# A nanobody against the strand and helices of a PqqD family protein

The surface covered by this nanobody, on a PqqD family protein from Alphaproteobacteria, consists of an exposed strand beside a helical face. Nonpolar side chains lie between them, bordered by several aspartates. All statements about binding are inferred from computed structures, and neither structures nor outcomes have been measured.

Target sequence: MIFPPETVFTRSPDPLTTEIDGDVVMMDLASSAYFNLDSIGAAIWARLETPTRFEDLCGELHARYDAPLDIIRRDVAALLADMLTHGLVRKEAT

Starting nanobody: QVQLQESGGGLVQAGGSLRLSCAASGNTFSTYRMGWYRQAPGKEREFVAAIFRVGYSIYADSVKGRFTISRDNAKNTVYLQMNSLKPEDTAVYYCASGFGEYWGQGTQVTVSS

Predicted starting complex, target first:
Amino acid sequence: MIFPPETVFTRSPDPLTTEIDGDVVMMDLASSAYFNLDSIGAAIWARLETPTRFEDLCGELHARYDAPLDIIRRDVAALLADMLTHGLVRKEAT
Amino acid sequence: QVQLQESGGGLVQAGGSLRLSCAASGNTFSTYRMGWYRQAPGKEREFVAAIFRVGYSIYADSVKGRFTISRDNAKNTVYLQMNSLKPEDTAVYYCASGFGEYWGQGTQVTVSS
Repeated sequence: MIFPPETVFTRSPDPLTTEIDGDVVMMDLASSAYFNLDSIGAAIWARLETPTRFEDLCGELHARYDAPLDIIRRDVAALLADMLTHGLVRKEAT
Repeated sequence: QVQLQESGGGLVQAGGSLRLSCAASGNTFSTYRMGWYRQAPGKEREFVAAIFRVGYSIYADSVKGRFTISRDNAKNTVYLQMNSLKPEDTAVYYCASGFGEYWGQGTQVTVSS
């Protein structure tokens, strides 16, 4: 799934989070699901501390990492879709 | 098309460890997400763990703290480090790409008490 470029994402306040050895570890108390973010995933999580447009997130990652933009868009969209399903992030109303 | 080849299964005593590998080859479009599933005799296949190319991992509650999924993007290979194994972990372990579009043939893990 690809989001419209202007879609705004931010962290959900609900999951418990902690940092271990540079990784972000998260637990959803309702489902007891366990999540780990490292590398690019941790960078995305850090960026979502503030509301961020999908196109801006992908563009910032493209400037930092050696990968084609279409691959970045696909991978980031898949990550965000999964994080939405687990309540780790929220879409803001436009 | 992607081809998935699991390895590393075997027989181990309870409390022991195993490391499973899954190498992906061919068209790796679906390898943005790689996962492990398992199926014990007489039971439905269940989710174990998944990892995204961008460094996001998800674990089933039954394996958290004991299993670790990782990947080497240069090799298109995903690993499952299984520690503190229990007889209940006995199953055929399957590697999958995407959300189950492609599956490997499976590798047997047997944990004896």

Numbering is sequential along each chain and follows no antibody scheme. The binder's CDR2 loop forms backbone hydrogen bonds with target Tyr34, Asn36, Asp38 and Gly41, while its side chains reach the helix bearing Asp75, Ala78, Leu79 and Asp82. CDR1 lies against target Arg74. Every replacement is in the binder, and each mutant is built on the best design so far, initially the starting nanobody.

## CDR1 and CDR2 along the helix and strand

The first mutant changes tyrosine 32 to arginine and tyrosine 59 to phenylalanine. Tyr32 rests against target Arg74 and Ala78, while Tyr59 meets target Tyr34 through packing and a backbone hydrogen bond. In this mutant, the predicted bond with the target is far weaker than in the starting design. No reliable pose emerges. Repulsion between Arg32 and target Arg74 is plausible, but the replacements cannot be separated.

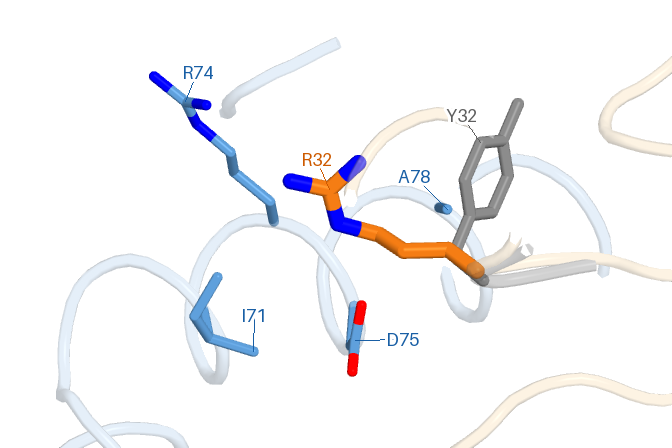
Tyrosine 32 to arginine near target Arg74 and Ala78, with the old side chain gray, the new one orange and target residues blue. These views use one predicted model apiece and draw its polar contacts as dashes; some don't hold up in repeat predictions, and the text doesn't count them.

Next come tyrosine 32 to aspartate, phenylalanine 52 to leucine and tyrosine 56 to phenylalanine. All three original rings touch the target helix, where Tyr56 hydrogen bonds to Asp82. Our model estimates that the combination diminishes binding. Its placement is uncertain, though smaller side chains and the missing Tyr56 hydroxyl could each contribute.

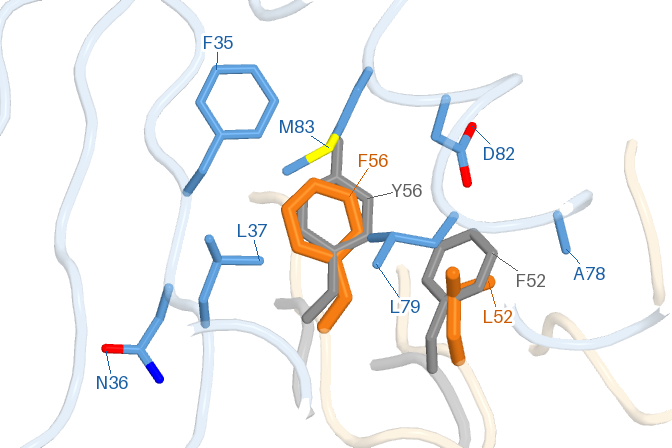
Tyrosine 56 to phenylalanine and phenylalanine 52 to leucine, near target Phe35, Leu79 and Asp82.

A single replacement takes tyrosine 56 to asparagine. Besides bonding to target Asp82, the tyrosine nestles among Phe35, Leu37, Leu79, Met83 and Leu88. The binder bearing asparagine is predicted to underperform the starting design by a wide margin. It finds no clear pose, probably because a short polar side chain cannot fill this largely nonpolar pocket.

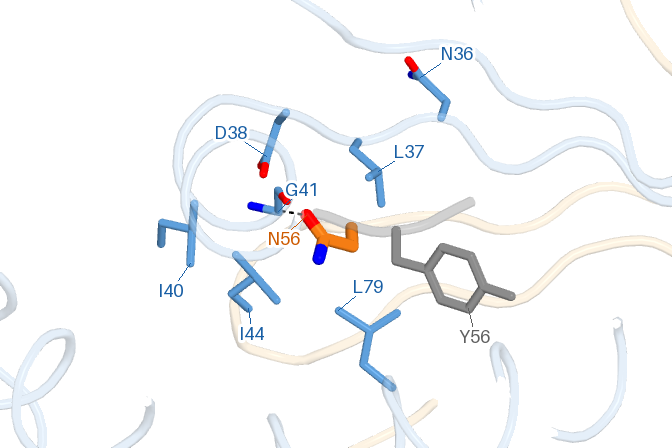
Tyrosine 56 to asparagine, near target Leu37 and Leu79.

Another mutant combines phenylalanine 52 to methionine, glycine 55 to asparagine and serine 57 to leucine. Phe52 lies on the helix, and Gly55 and Ser57 pair with the backbone of target Asp38 and Asn36, respectively. Should the binder carry these replacements, its affinity is expected to fall sharply. The complex is poorly defined; disturbed packing or backbone pairing might be responsible.

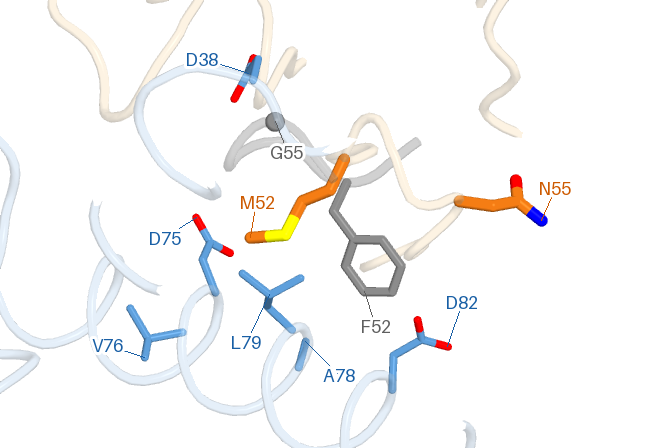
Phenylalanine 52 to methionine and glycine 55 to asparagine, near target Asp38, Ala78 and Leu79.

Phenylalanine 52 to arginine replaces the ring covering target Ala78, Leu79 and Asp82. If tested, this mutant is predicted to come out behind the starting design. No dependable pose supports a salt bridge to Asp82, and a flexible charged chain is probably a poor substitute for the ring.

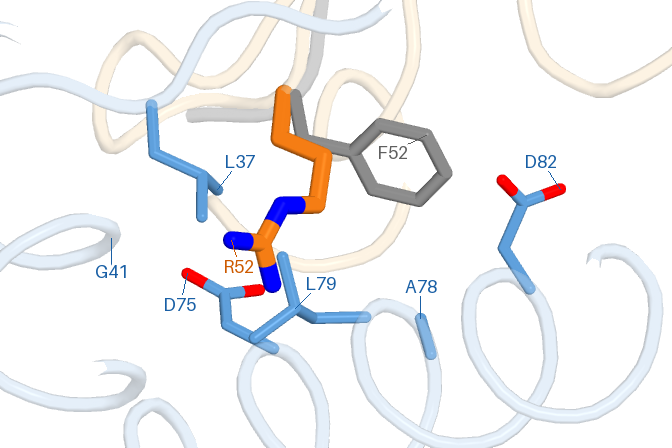
Phenylalanine 52 to arginine, laid onto the earlier pose beside target Ala78, Leu79 and Asp82.

Glycine 55 to tyrosine adds a side chain where the binder's backbone bonds to target Asp38. In this mutant, the modelled association is weaker than in the starting design. Its contacts are uncertain, but the loop may need glycine's small size or backbone freedom.

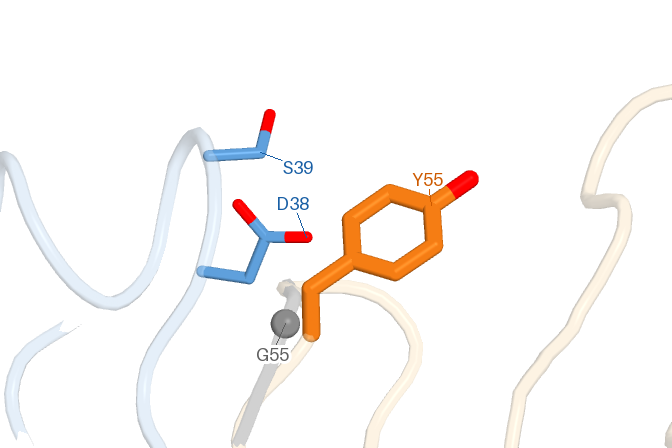
Glycine 55 to tyrosine, beside target Asp38 and Ser39.

Glycine 55 to asparagine and tyrosine 56 to proline alter both the backbone partner of target Asp38 and the ring in the pocket. Our model estimates that the pair greatly reduces binding. It cannot place the binder reliably. Proline removes the aromatic ring and restricts the backbone, which may compound the loss of glycine.

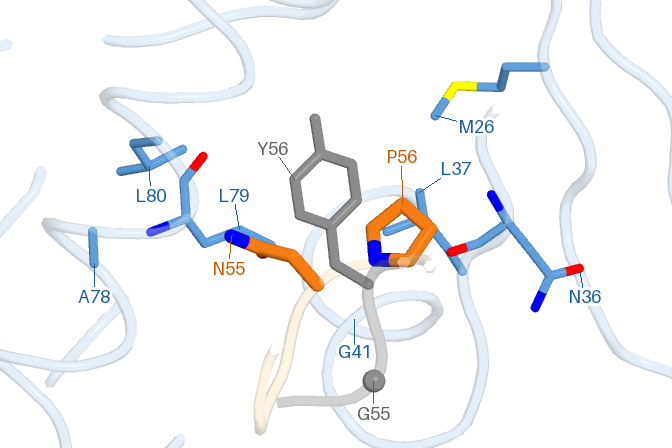
Tyrosine 56 to proline and glycine 55 to asparagine, laid onto the earlier pose near target Asn36, Leu37 and Leu79.

## Around the charged residues of the helix

The next mutant takes phenylalanine 29 to glutamate, tyrosine 32 to histidine and arginine 53 to glutamine. Both rings touch target Arg74, and Arg53 sits near that like charge while forming a salt bridge with target Asp75. The binder bearing these replacements is expected to underperform the starting design. Its pose is unresolved, and any relief of repulsion may be outweighed by losing the bridge or the ring contacts.

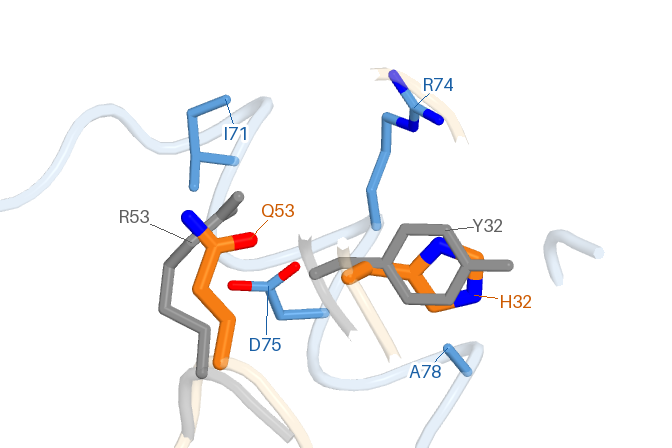
Tyrosine 32 to histidine and arginine 53 to glutamine, near target Arg74 and Asp75.

Arginine 53 to glutamine now accompanies phenylalanine 99 to leucine. Arg53 pairs with target Asp75, whereas Phe99, in CDR3, only grazes target Asp82. Should the binder carry both, its predicted affinity will drop steeply. No convincing complex appears. Neutral glutamine cannot keep the salt bridge, a plausible cause that this pair alone does not establish.

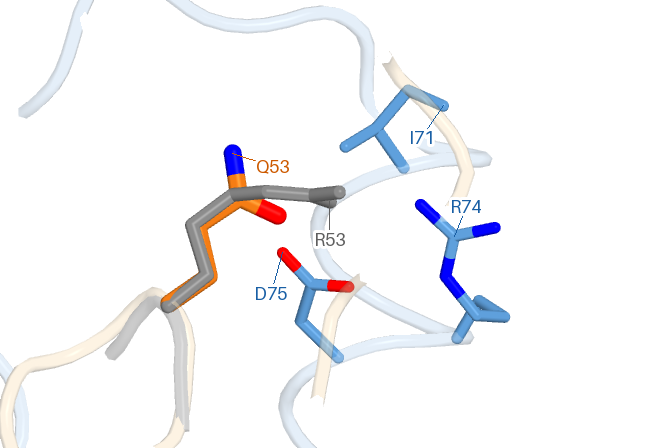
Arginine 53 to glutamine, laid onto the earlier pose near target Ile71, Arg74 and Asp75.

Phenylalanine 52 to methionine, tyrosine 56 to arginine and phenylalanine 99 to leucine exchange the rings around target Asp82. If tested, this mutant is expected to finish far behind the starting design. Its geometry is uncertain, but putting a charge among the pocket's nonpolar residues could be costly even with an aspartate nearby.

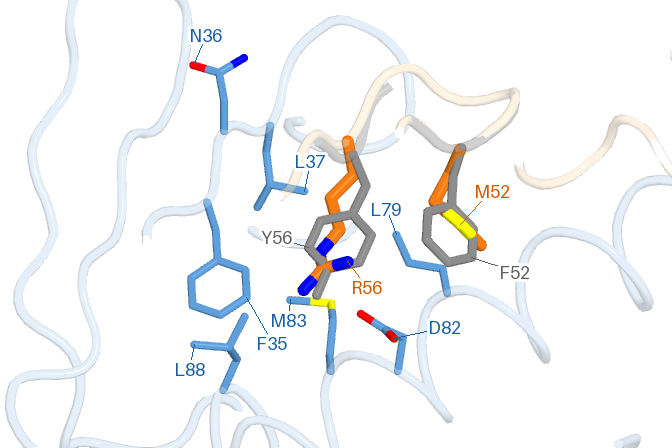
Tyrosine 56 to arginine and phenylalanine 52 to methionine, laid onto the earlier pose near target Phe35, Leu79 and Asp82.

Arginine 53 to isoleucine, tyrosine 56 to methionine and phenylalanine 99 to glycine change the partner of target Asp75, the pocket residue and the glancing contact with Asp82. In this mutant, computed binding is much weaker than in the starting design. No pose is trustworthy. Nonpolar side chains alone may be unable to replace the salt bridge and the hydrogen bonding ring.

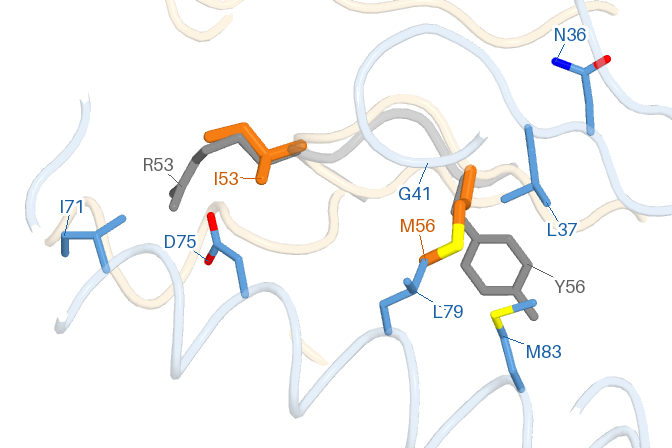
Tyrosine 56 to methionine and arginine 53 to isoleucine, laid onto the earlier pose near target Leu37, Asp75 and Leu79.

Another combination is phenylalanine 29 to glutamate, phenylalanine 52 to tyrosine and serine 57 to glutamine. Phe29 meets target Arg74 through packing and a backbone hydrogen bond, Phe52 covers the helix, and Ser57 pairs with target Asn36. Our model estimates that these replacements boost binding, making this the best design so far.

Tyr52 keeps the ring contacts and adds a hydrogen bond to target Asp82. Gln57 retains the backbone pairing, rests against target Asn36 and hydrogen bonds to it and Asp38. Glu29 only brushes target Arg74, and binder Tyr32 loses contact with that residue. The added polar bonds may explain the gain, though no replacement is isolated.

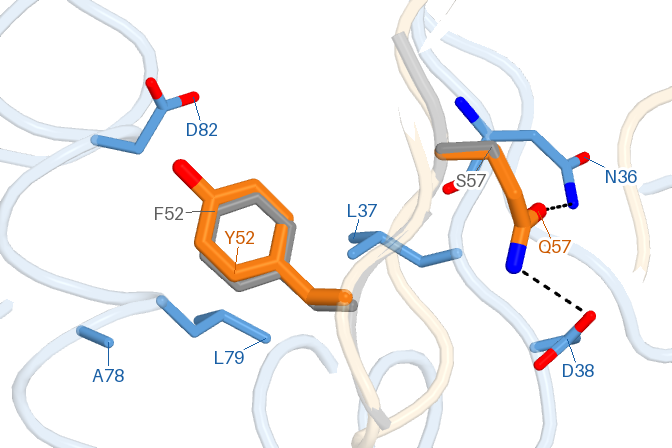
Serine 57 to glutamine and phenylalanine 52 to tyrosine, near target Asn36, Asp38 and Asp82.

## The margins of the interface

With Glu29, Tyr52 and Gln57 carried forward, the next mutant takes tyrosine 32 to phenylalanine and tyrosine 59 to histidine. Tyr32 touches target Ala78, and Tyr59 pairs with the backbone of target Tyr34. The binder bearing both is predicted to fall far short of the best design so far. It has no settled pose, and the earlier contacts do not explain the loss, since both could in principle survive.

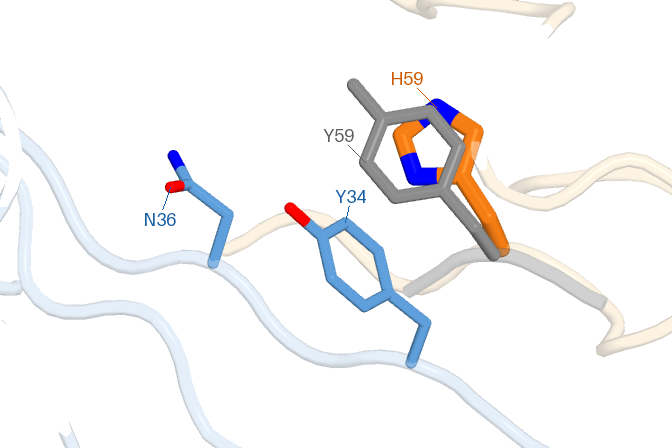
Tyrosine 59 to histidine, beside target Tyr34 and Asn36.

Phenylalanine 99 to leucine now appears alone, replacing the ring that skims target Asp82. Should the binder carry it, its affinity is predicted to rise, and the mutant becomes the best design so far. Leu99 makes no persistent target contact, so the contacts do not explain the gain. The result suggests that the earlier mutants containing Leu99 suffer from their other replacements, although the background differs.

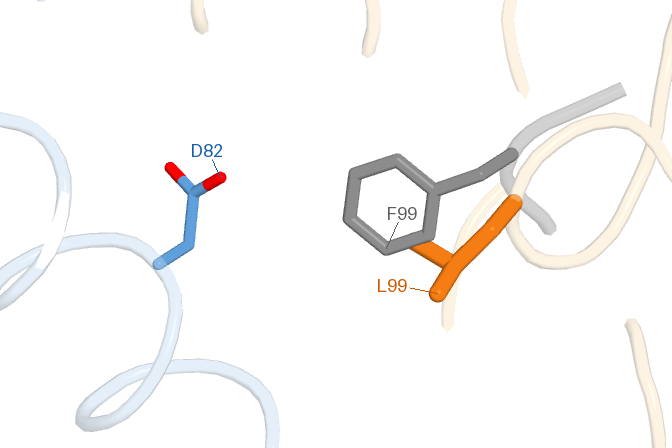
Phenylalanine 99 to leucine, near target Asp82.

## CDR2 between the target's Asp75 and its strand

With Leu99 retained, arginine 53 to tryptophan replaces the salt bridge partner of target Asp75. If tested, this mutant is predicted to come out far behind the best design so far. Its placement is unreliable, probably because the bulky neutral ring cannot complement the aspartate's charge.

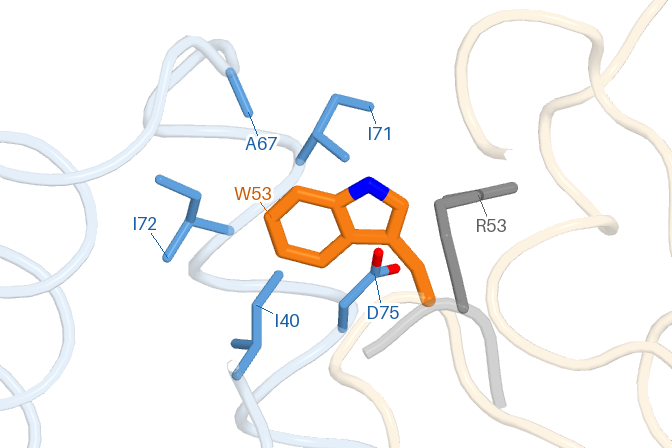
Arginine 53 to tryptophan, near target Ile40, Ile71 and Asp75.

Glutamine 57 to tyrosine and isoleucine 58 to phenylalanine follow. Gln57 bonds to target Asn36 and Asp38, while Ile58 leans on target Phe35. In this mutant, the predicted bond with the target is stronger than in the best design so far, and both replacements are kept.

Tyr57 preserves the pairing and packing with target Asn36 and gains a further hydrogen bond to it involving the backbone. Phe58 lies against target Phe35. The glutamine's side chain bonds disappear, as do the contacts of binder Tyr59 with target Tyr34. Broader aromatic surfaces along the strand may more than compensate, though neither ring can be credited alone.

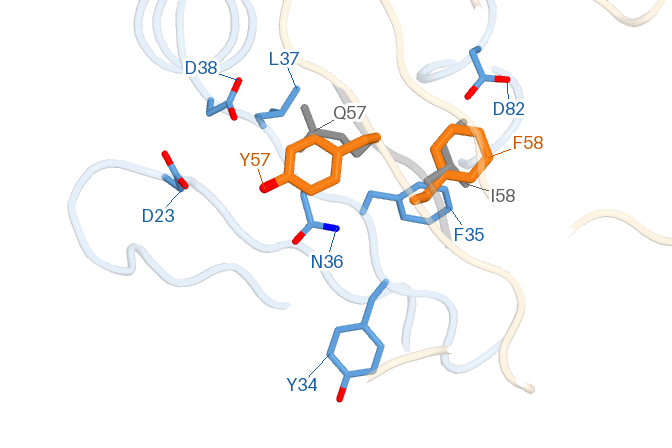
Glutamine 57 to tyrosine and isoleucine 58 to phenylalanine, near target Tyr34, Phe35 and Asn36.

On this background comes arginine 53 to tyrosine, where the arginine still lies against target Asp75 in a salt bridge. Our model estimates that the replacement severely diminishes binding. No clear pose forms, and as with tryptophan, the missing positive charge is the likely reason.

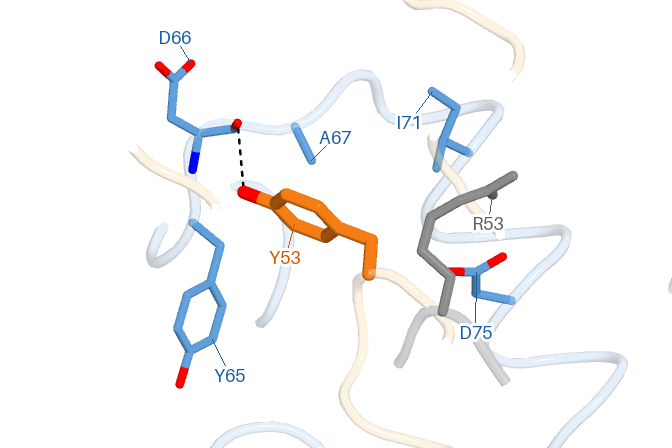
Arginine 53 to tyrosine, near target Ile71 and Asp75.

Tyrosine 52 to glycine, arginine 53 to proline and tyrosine 57 to serine change the residues facing the target helix, its Asp75 and the strand's Asn36. The binder bearing them is predicted to perform far below the best design so far.

Gly52 has no lasting contact, Pro53 touches target Asp75 and Ala78 without a salt bridge, and Ser57 keeps only the backbone pairing. The binder shifts: its Tyr32 regains target Arg74, its Arg33 forms a salt bridge with Asp82, and its Tyr56 bonds to the backbone of Ala78. However, Tyr56 leaves target Phe35 and Leu37, and binder Val54 loses its backbone bond to Gly41. The new contacts apparently cannot make up for unseating CDR2.

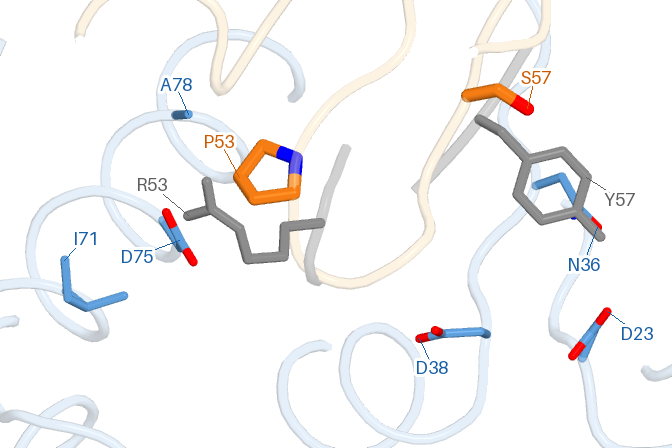
Tyrosine 57 to serine and arginine 53 to proline, near target Asn36, Asp75 and Ala78.

## The whole interface

The best design overall carries Glu29, Tyr52, Tyr57, Phe58 and Leu99. It is predicted to bind far better than the starting nanobody, and its interface is modelled with confidence.

Final sequence: QVQLQESGGGLVQAGGSLRLSCAASGNTESTYRMGWYRQAPGKEREFVAAIYRVGYYFYADSVKGRFTISRDNAKNTVYLQMNSLKPEDTAVYYCASGLGEYWGQGTQVTVSS

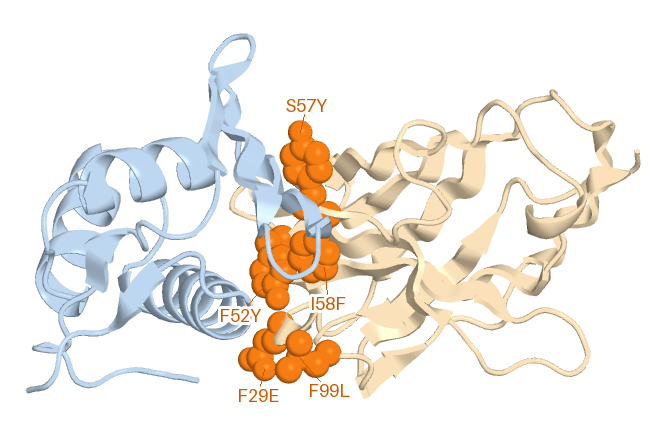
The final complex, with the target pale blue, the binder pale orange and side chains that differ from the start as orange spheres.

The predictions favor a binder whose CDR2 carries the interface, with the backbone of Val54, Gly55 and residue 57 bonded to target Gly41, Asp38 and Asn36. They favor arginine at 53 opposite target Asp75, and tyrosine at 56 to fill the nonpolar pocket while bonding to Asp82. Binder Val54, never varied, supplies nonpolar contact with target Ile40 and Leu79.

Around this core, the preferred side chains are aromatic: tyrosine at 52 over target Ala78 and Leu79, tyrosine at 57 against Asn36, and phenylalanine at 58 against Phe35, each introduced only in combination. Leucine at 99 is favored for reasons the contacts do not reveal.

The predictions argue against neutral residues at binder position 53, a bulky side chain at 55, and loss of the ring at 52 or 56. Binder Tyr32 and Tyr59 are also safer retained, although that evidence comes entirely from mutants with several replacements.